Mutational analysis of a minibinder against a release factor glutamine methyltransferase

The target was a release factor glutamine methyltransferase from a Gammaproteobacteria bacterium. Its site spanned helices, strands and loops, and mixed exposed aromatic side chains with charged ones.

Target sequence: MSISIREALAEGAGLQRVSDSWKLDTELLLAHCLGRSREYLFSWPTRTLSTGQLETFRGYLGRRAQGEPVAYLLGTRQFWGIELRVDSRVLIPRPETELLVERALELGSQSGVDAMHVADLGTGSGAISIALAKANPAWQVTAVELSDVALAVAASNAALLNVHNIEFKLGSWCDELAEGEFDIILANPPYVAEGDQHLTQGDLPFEPSMALIADRQGLGALEKIIDQCRRCLKKDAWLLLEHGFDQQAWLQTHLLEKGFKNICGYKDYAGIDRMICASWAGP

Starting sequence of the 86-residue minibinder: MKKIISDEEFQEKYLERHKERELKRVYKIAQVLVEEAKKEGLITKKEASKLMKRIKELYKRPDNYNSKKLEEEIEKIQELIKKKSQ

Predicted complex (target, then binder):
Amino acid sequence: MSISIREALAEGAGLQRVSDSWKLDTELLLAHCLGRSREYLFSWPTRTLSTGQLETFRGYLGRRAQGEPVAYLLGTRQFWGIELRVDSRVLIPRPETELLVERALELGSQSGVDAMHVADLGTGSGAISIALAKANPAWQVTAVELSDVALAVAASNAALLNVHNIEFKLGSWCDELAEGEFDIILANPPYVAEGDQHLTQGDLPFEPSMALIADRQGLGALEKIIDQCRRCLKKDAWLLLEHGFDQQAWLQTHLLEKGFKNICGYKDYAGIDRMICASWAGP
Amino acid sequence: MKKIISDEEFQEKYLERHKERELKRVYKIAQVLVEEAKKEGLITKKEASKLMKRIKELYKRPDNYNSKKLEEEIEKIQELIKKKSQ
Repeated sequence: MSISIREALAEGAGLQRVSDSWKLDTELLLAHCLGRSREYLFSWPTRTLSTGQLETFRGYLGRRAQGEPVAYLLGTRQFWGIELRVDSRVLIPRPETELLVERALELGSQSGVDAMHVADLGTGSGAISIALAKANPAWQVTAVELSDVALAVAASNAALLNVHNIEFKLGSWCDELAEGEFDIILANPPYVAEGDQHLTQGDLPFEPSMALIADRQGLGALEKIIDQCRRCLKKDAWLLLEHGFDQQAWLQTHLLEKGFKNICGYKDYAGIDRMICASWAGP
Repeated sequence: MKKIISDEEFQEKYLERHKERELKRVYKIAQVLVEEAKKEGLITKKEASKLMKRIKELYKRPDNYNSKKLEEEIEKIQELIKKKSQ
């Protein structure tokens, strides 16, 4: 028996048990099953599903109800207007991470330098690297990732999107980066403390723990990046770091102690402290 | 000297670009609705032109008020189409 788009969306109410965003989850799954945009669902709520579309949709609802992340079910995630392939090898790109992209692009536009050298530490799916490289074909982006399986996802995404100004490096943070080469180093590193109760909630249990968890109460990766990037940044070049909601004060103090200047924190569009930016004063 | 915007100016521009993307998405819904209704013969070419003009006027005045107004217009168009399809 066929049902309307409105009725199908209502069937997603069972997802409330696993998702605070169950309406959006349902919309994404349904739009995928129809081969249509989310905008189509809002435009035509009375149109009906085929029997095959309904069966596929209810299958996705069942899997989502078991906790599988929507992005992994669909195999894709939108980030900064780019459709990326994702699976359990990589962190699902977050909308708040777009703040890193936006700030890097603004700094580049202000510099008067056409061919920026940029490093993306812990690139994951390649989301940040690809966004920057696509926006600026003259830039040279170095995407660093410790996980060889995650790096494969990033490289595959770049190839699928016909993006060629990215060098992919298997490595830990700045270990394999050249001294004094970079105009911008940025990262969305793991910053969640081991044992944090949020790790059992939502999509997090399905994502790679190494992309989420950092030692030293969530500060370990941030601290190591700050220490190491000083060797690799040009004088007056920029470091941009995404961080947890409660880490900005520590980062401001630590960056100042380590010789950075022009230190500024930024909020995401939910009003939460999310990113810190600082320039390197030089040796 | 390089031209540098302040940190506050950047933060404001970032938030404004987010608002603009959301408004553009709502505008696209309205465009699809009107074009599909015209294609299906539910509204005339003249009616579609009038609706698109109104939608475009609301889109060109970006702020939180205009986003709500644009959403309200979508609902009105949906109701009009529902009546004509009965």

All complexes were modeled, and the binding outcomes drawn from them were predictions rather than measurements.

At the start, the binder's first helix lay across two target patches, one around L99, E102, Y266 and Y269, the other running from R38 to W44. Each design added one mutation to the incumbent, the best design so far, and was compared with it.

I5T altered an isoleucine in the binder's N-terminal loop that rested against target E106. Predicted affinity was essentially unchanged, and the starting design remained the incumbent. The smaller, polar threonine made no lasting contact, suggesting that the isoleucine had contributed little.

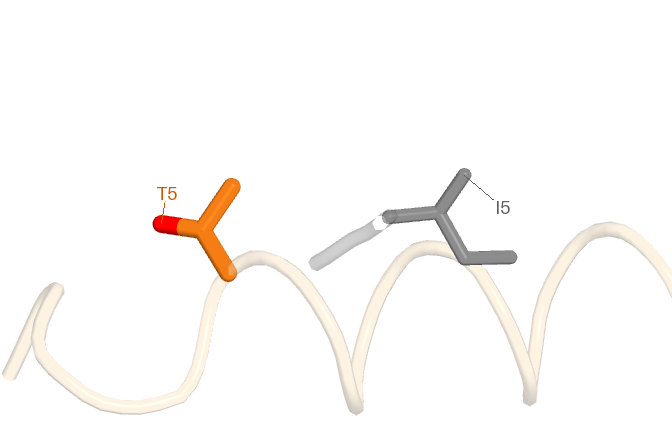
I5T, with the old binder superposed on the new pose; close-ups show old side chains in gray, new ones in orange and any nearby target residues in blue. Throughout, dashed lines are the polar contacts of just the one model drawn; the discussion ignores those that don't recur across predictions.

R17H replaced a first-helix arginine that formed a salt bridge with target E102. The calculation had no clear preference, so arginine stayed. Histidine touched and hydrogen-bonded to E102, which may have compensated for the lost ion pair.

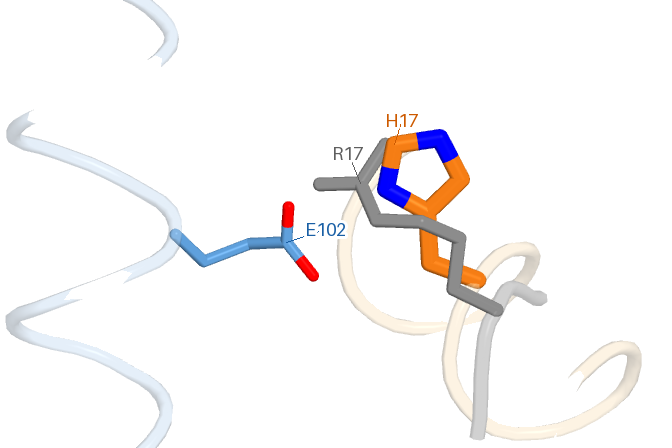
R17H beside target E102.

K2A shortened a loop lysine lying against target S111. This design performed about as well as the incumbent in silico and was set aside. Alanine met target Q110 instead, apparently an even exchange.

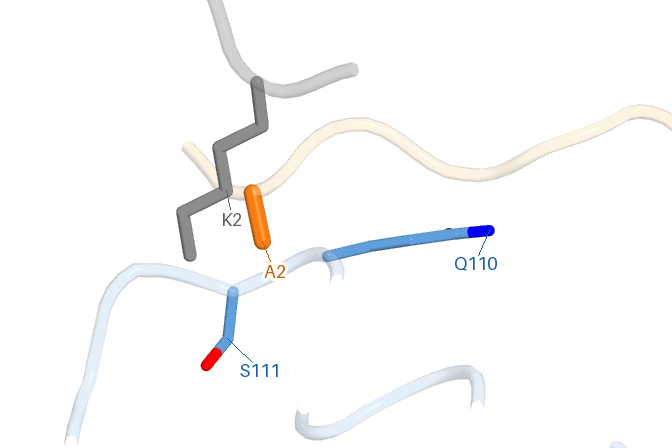
K2A with target Q110 and S111.

K3S changed the neighboring lysine, which only grazed target Q110. Predicted affinity held steady, and the mutation was not kept. Serine remained just as marginal to the interface.

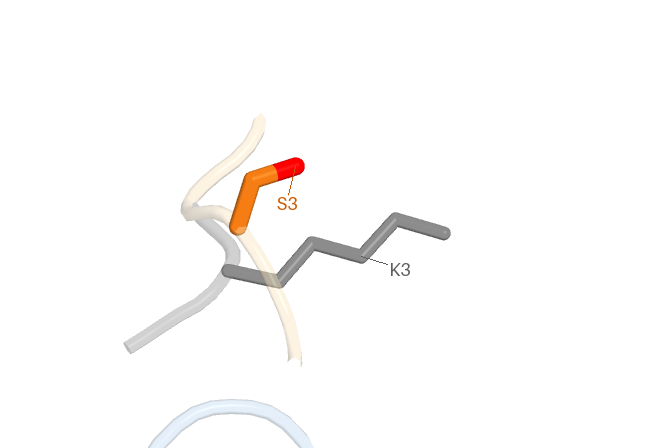
K3S, with no target residue near enough to draw.

I5L exchanged the loop isoleucine on target E106 for its isomer. Predicted affinity was much higher, and this design became the incumbent. Leucine still lay against E106, so the local contact did not explain the gain. Elsewhere, binder R17 settled against target E102, binder V32 met target Y40, and binder E36 formed a salt bridge with target R36, while binder R21 lost its bridge to E102. Leucine's different branching may have allowed the long helix to seat differently.

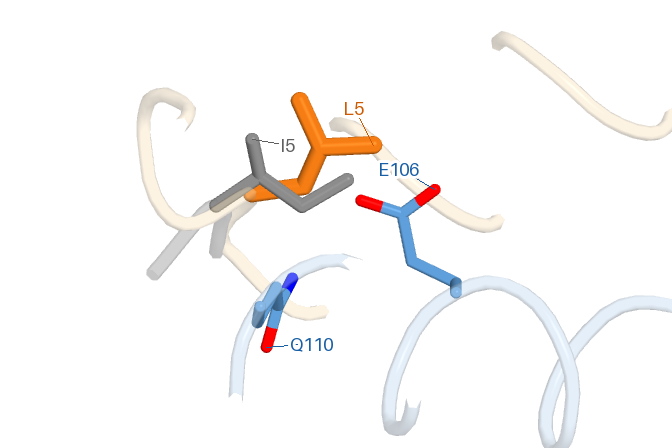
I5L with target E106 and Q110.

K83R, made on the I5L background, replaced a third-helix lysine that had no persistent target contact. The calculation strongly disfavored it, and it was discarded. Arginine also found no partner. Binder R21 gained contacts with target W80 and E102, but binder R25 and A37 lost theirs with target E39 and W44, respectively. The contacts did not reveal why so conservative a change cost so much.

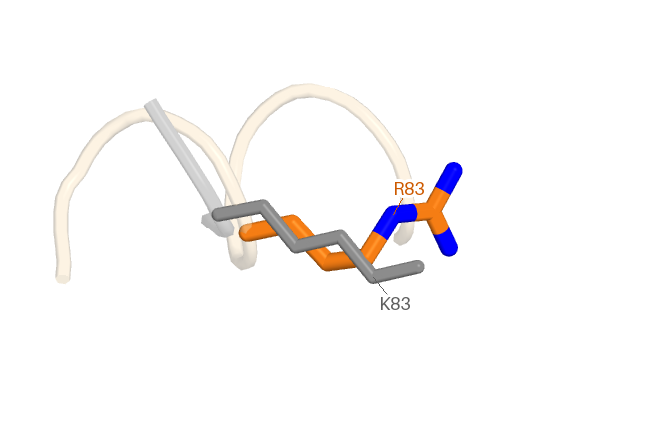
K83R, with the old binder overlaid on the new pose and no target residue in range.

R25F replaced a first-helix arginine that leaned on target E39 and, in the starting model, sat near the like charge of target R38. The design outperformed the incumbent in silico by a wide margin, so I5L+R25F was carried forward. The ring lay against target R38, E39 and F42, and binder R21 regained its bridge to target E102. Phenylalanine probably relieved charge repulsion while covering F42 and the aliphatic stems of the two charged residues.

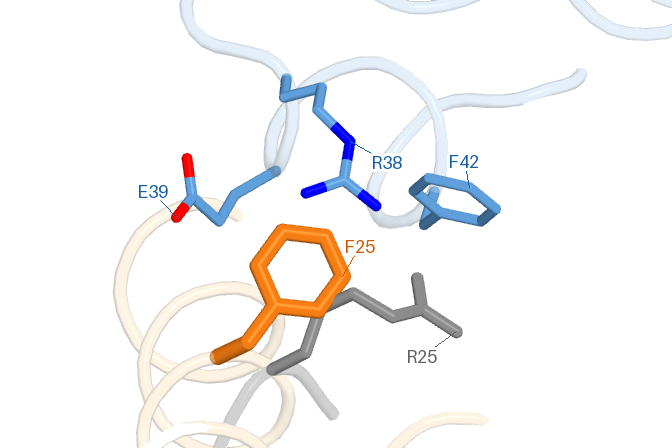
R25F with target R38, E39 and F42.

I29T altered an isoleucine one turn farther along, which touched target E39, F42 and S43 and made a backbone hydrogen bond to S43. Predicted affinity was about the same, and isoleucine was retained. Threonine preserved all of these contacts, perhaps because it shares isoleucine's beta-branched shape.

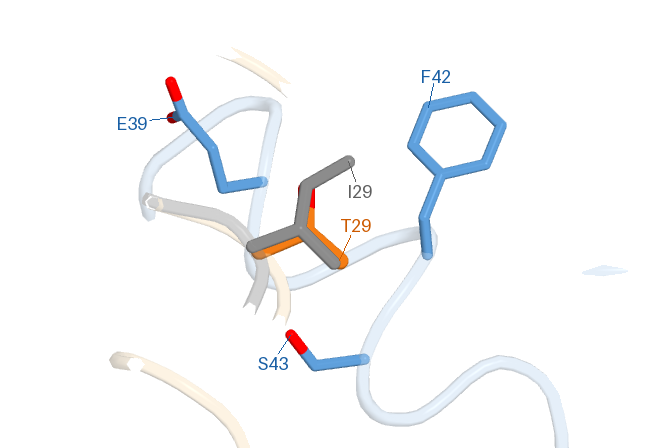
I29T with target E39, F42 and S43.

S85Q lengthened a third-helix serine that did not engage the target. The calculation was indifferent, leaving the incumbent in place. Glutamine likewise formed no stable contact.

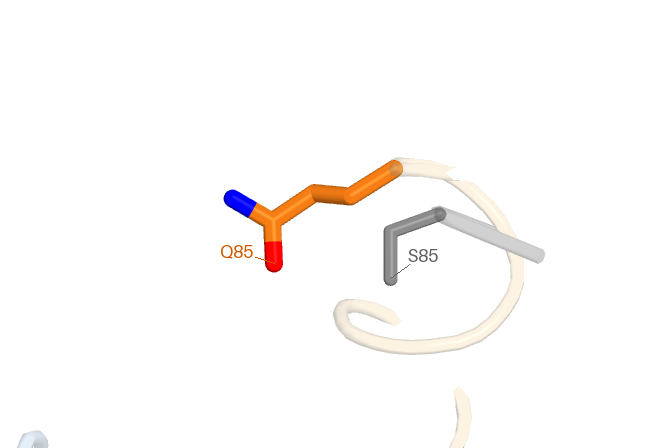
S85Q, with no target residue close enough to show.

I4H replaced a loop isoleucine resting on target Q110. The design roughly matched the incumbent in silico without displacing it. Histidine rested on the same residue, suggesting that this contact did not require an aliphatic side chain.

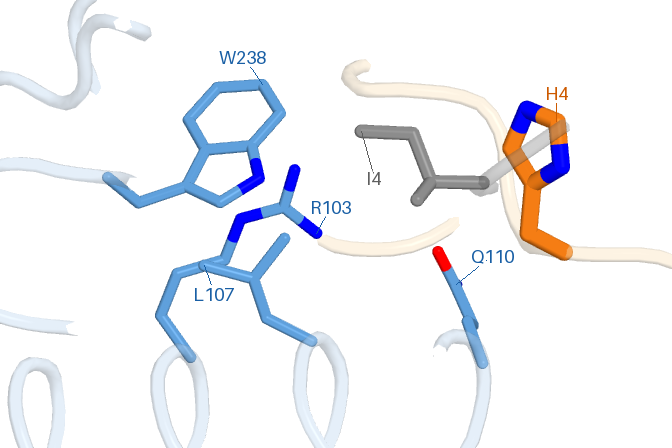
I4H with target R103, L107, Q110 and W238.

D7P changed an aspartate early in the first helix that touched target C264 and Y266 and hydrogen-bonded to the latter. Predicted affinity hardly moved, and aspartate stayed. Proline kept both packing contacts without the hydrogen bond. It was probably tolerated because a helix's first turn does not need the backbone amide hydrogen that proline lacks.

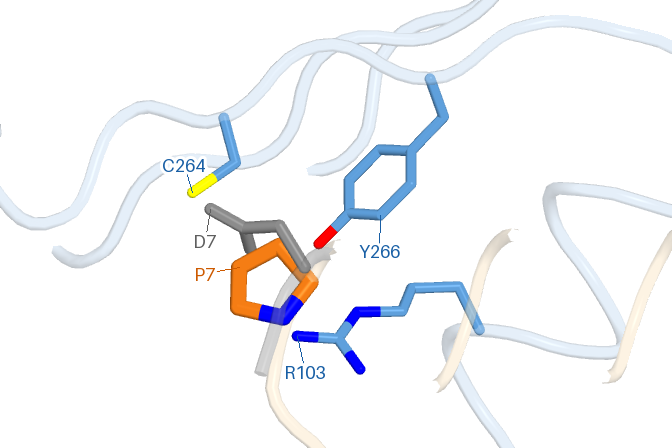
D7P with target R103, C264 and Y266.

F25N put a small amide in place of the ring covering target R38, E39 and F42. Predicted affinity was far lower, and the mutation was rejected. Asparagine held no steady contact, while binder K28 parted from target E39 and binder I29 from target S43. Since asparagine also lacks a positive charge, phenylalanine's advantage likely depended on its packing, beyond any relief of repulsion.

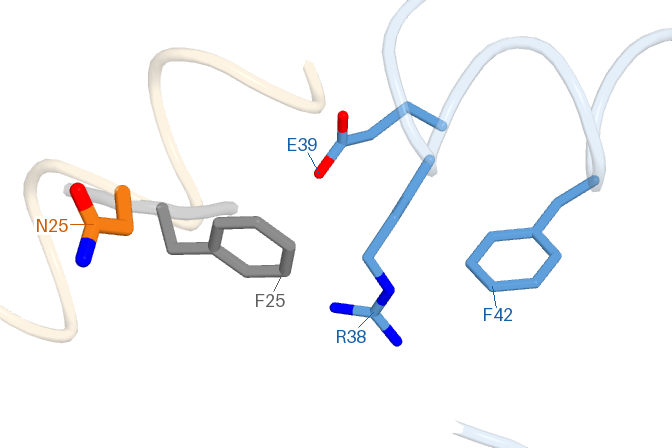
F25N with target R38, E39 and F42.

K53A trimmed a second-helix lysine with no regular partner on the target. It was neither favored nor disfavored by the calculation, and was not adopted. Alanine stayed outside the interface, and a new hydrogen bond from binder R21 to target Y269 brought no evident benefit.

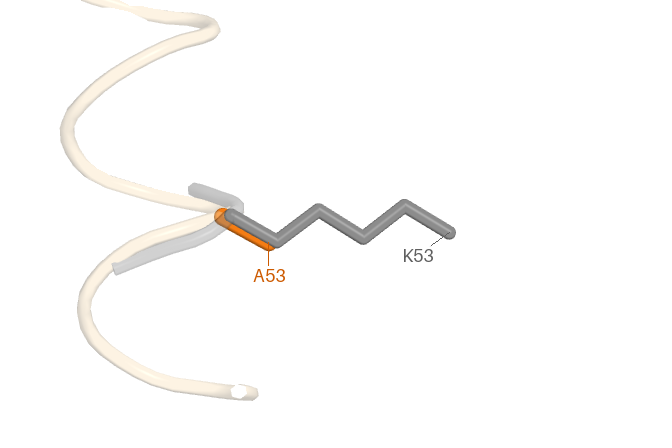
K53A, with no target residue within drawing distance.

V32A reduced a first-helix valine nestled against target Y40 and S43. The design badly underperformed in silico, so valine was kept. Alanine maintained neither contact; binder F25 also lost target F42, and binder I29 lost target S43. The valine's bulk apparently helped to seat this whole stretch of helix.

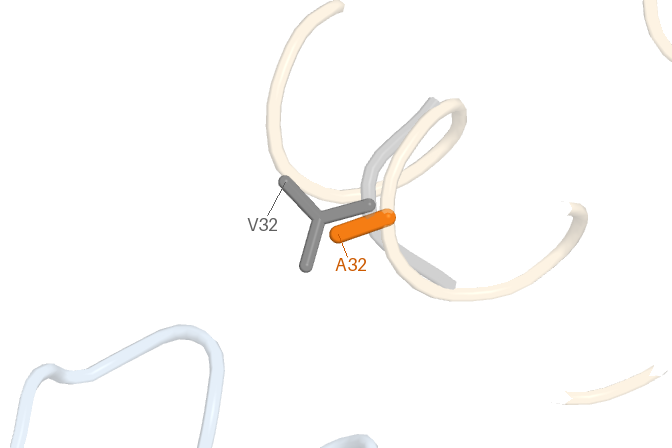
V32A, with the old binder superposed on the new pose and no target residue in range.

L33W enlarged the adjacent leucine, which lay against target S43 and W44. Predicted affinity fell sharply, and the incumbent stood. Tryptophan touched S43 and hydrogen-bonded to the backbone of target F42, but lost W44. In the binder's third helix, I81 also lost W44, and Q78 lost its hydrogen bond to the S43 backbone. The indole was probably too large for the space where the two helices met the target.

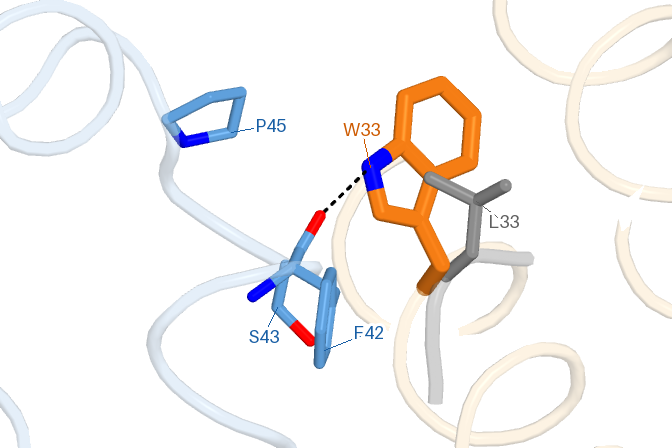
L33W with target F42, S43 and P45, the old binder overlaid on the new pose.

E36M replaced a first-helix glutamate that formed salt bridges with target R36 and R47 and lay against target W44. It was heavily disfavored by the calculation and dropped. Methionine contacted target S43 and P45 instead, while binder I29 lost S43 and binder V32 lost target Y40. Nonpolar contact seemingly could not substitute for a negative charge paired with the arginines.

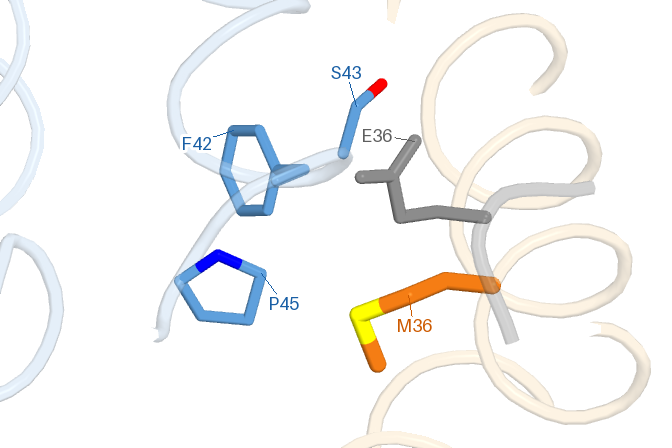
E36M with target F42, S43 and P45, the old binder overlaid on the new pose.

I4L changed the branching of the loop isoleucine on target Q110. Predicted affinity was similar, and the incumbent was retained. Leucine kept the Q110 contact, as histidine had, again suggesting a permissive position.

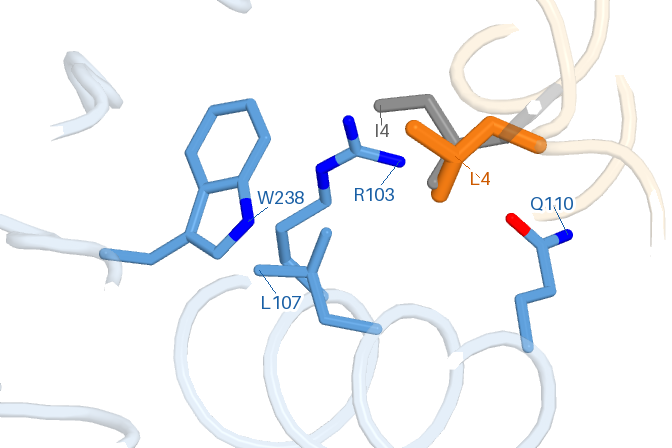
I4L with target R103, L107, Q110 and W238.

The best design overall was I5L+R25F, which far outperformed the starting design in silico and had a confidently predicted interface.

Final sequence: MKKILSDEEFQEKYLERHKERELKFVYKIAQVLVEEAKKEGLITKKEASKLMKRIKELYKRPDNYNSKKLEEEIEKIQELIKKKSQ

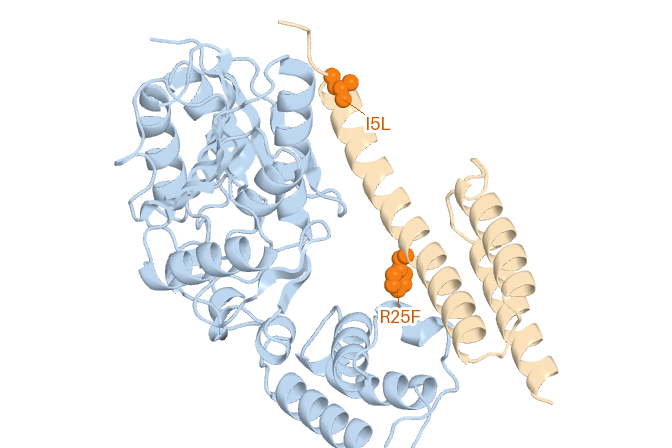
The final complex, with the target in pale blue, the binder in pale orange and the I5L+R25F side chains as orange spheres.

Taken together, the predictions favored a long helix fitted closely to the target's R36 to R47 segment. There the binder did best with an aromatic ring at position 25 against target R38, E39 and F42, valine at 32 against Y40 and S43, leucine at 33 against S43 and W44, and an acidic residue at 36 facing R36 and R47. At the other patch, binder F10, Y14, L15 and H18 covered the surface around target L99, Y266 and Y269, and binder R21 paired with target E98 and E102, although these positions were not varied. Leucine was preferred at binder position 5, for uncertain reasons, whereas positions 2, 3, 4, 7, 17, 29, 53 and 85 tolerated the mutations tried.

The calculations argued against arginine or a small polar residue at binder position 25, less bulk at 32, a large ring at 33, loss of the charge at 36 and, without a clear structural explanation, arginine at 83.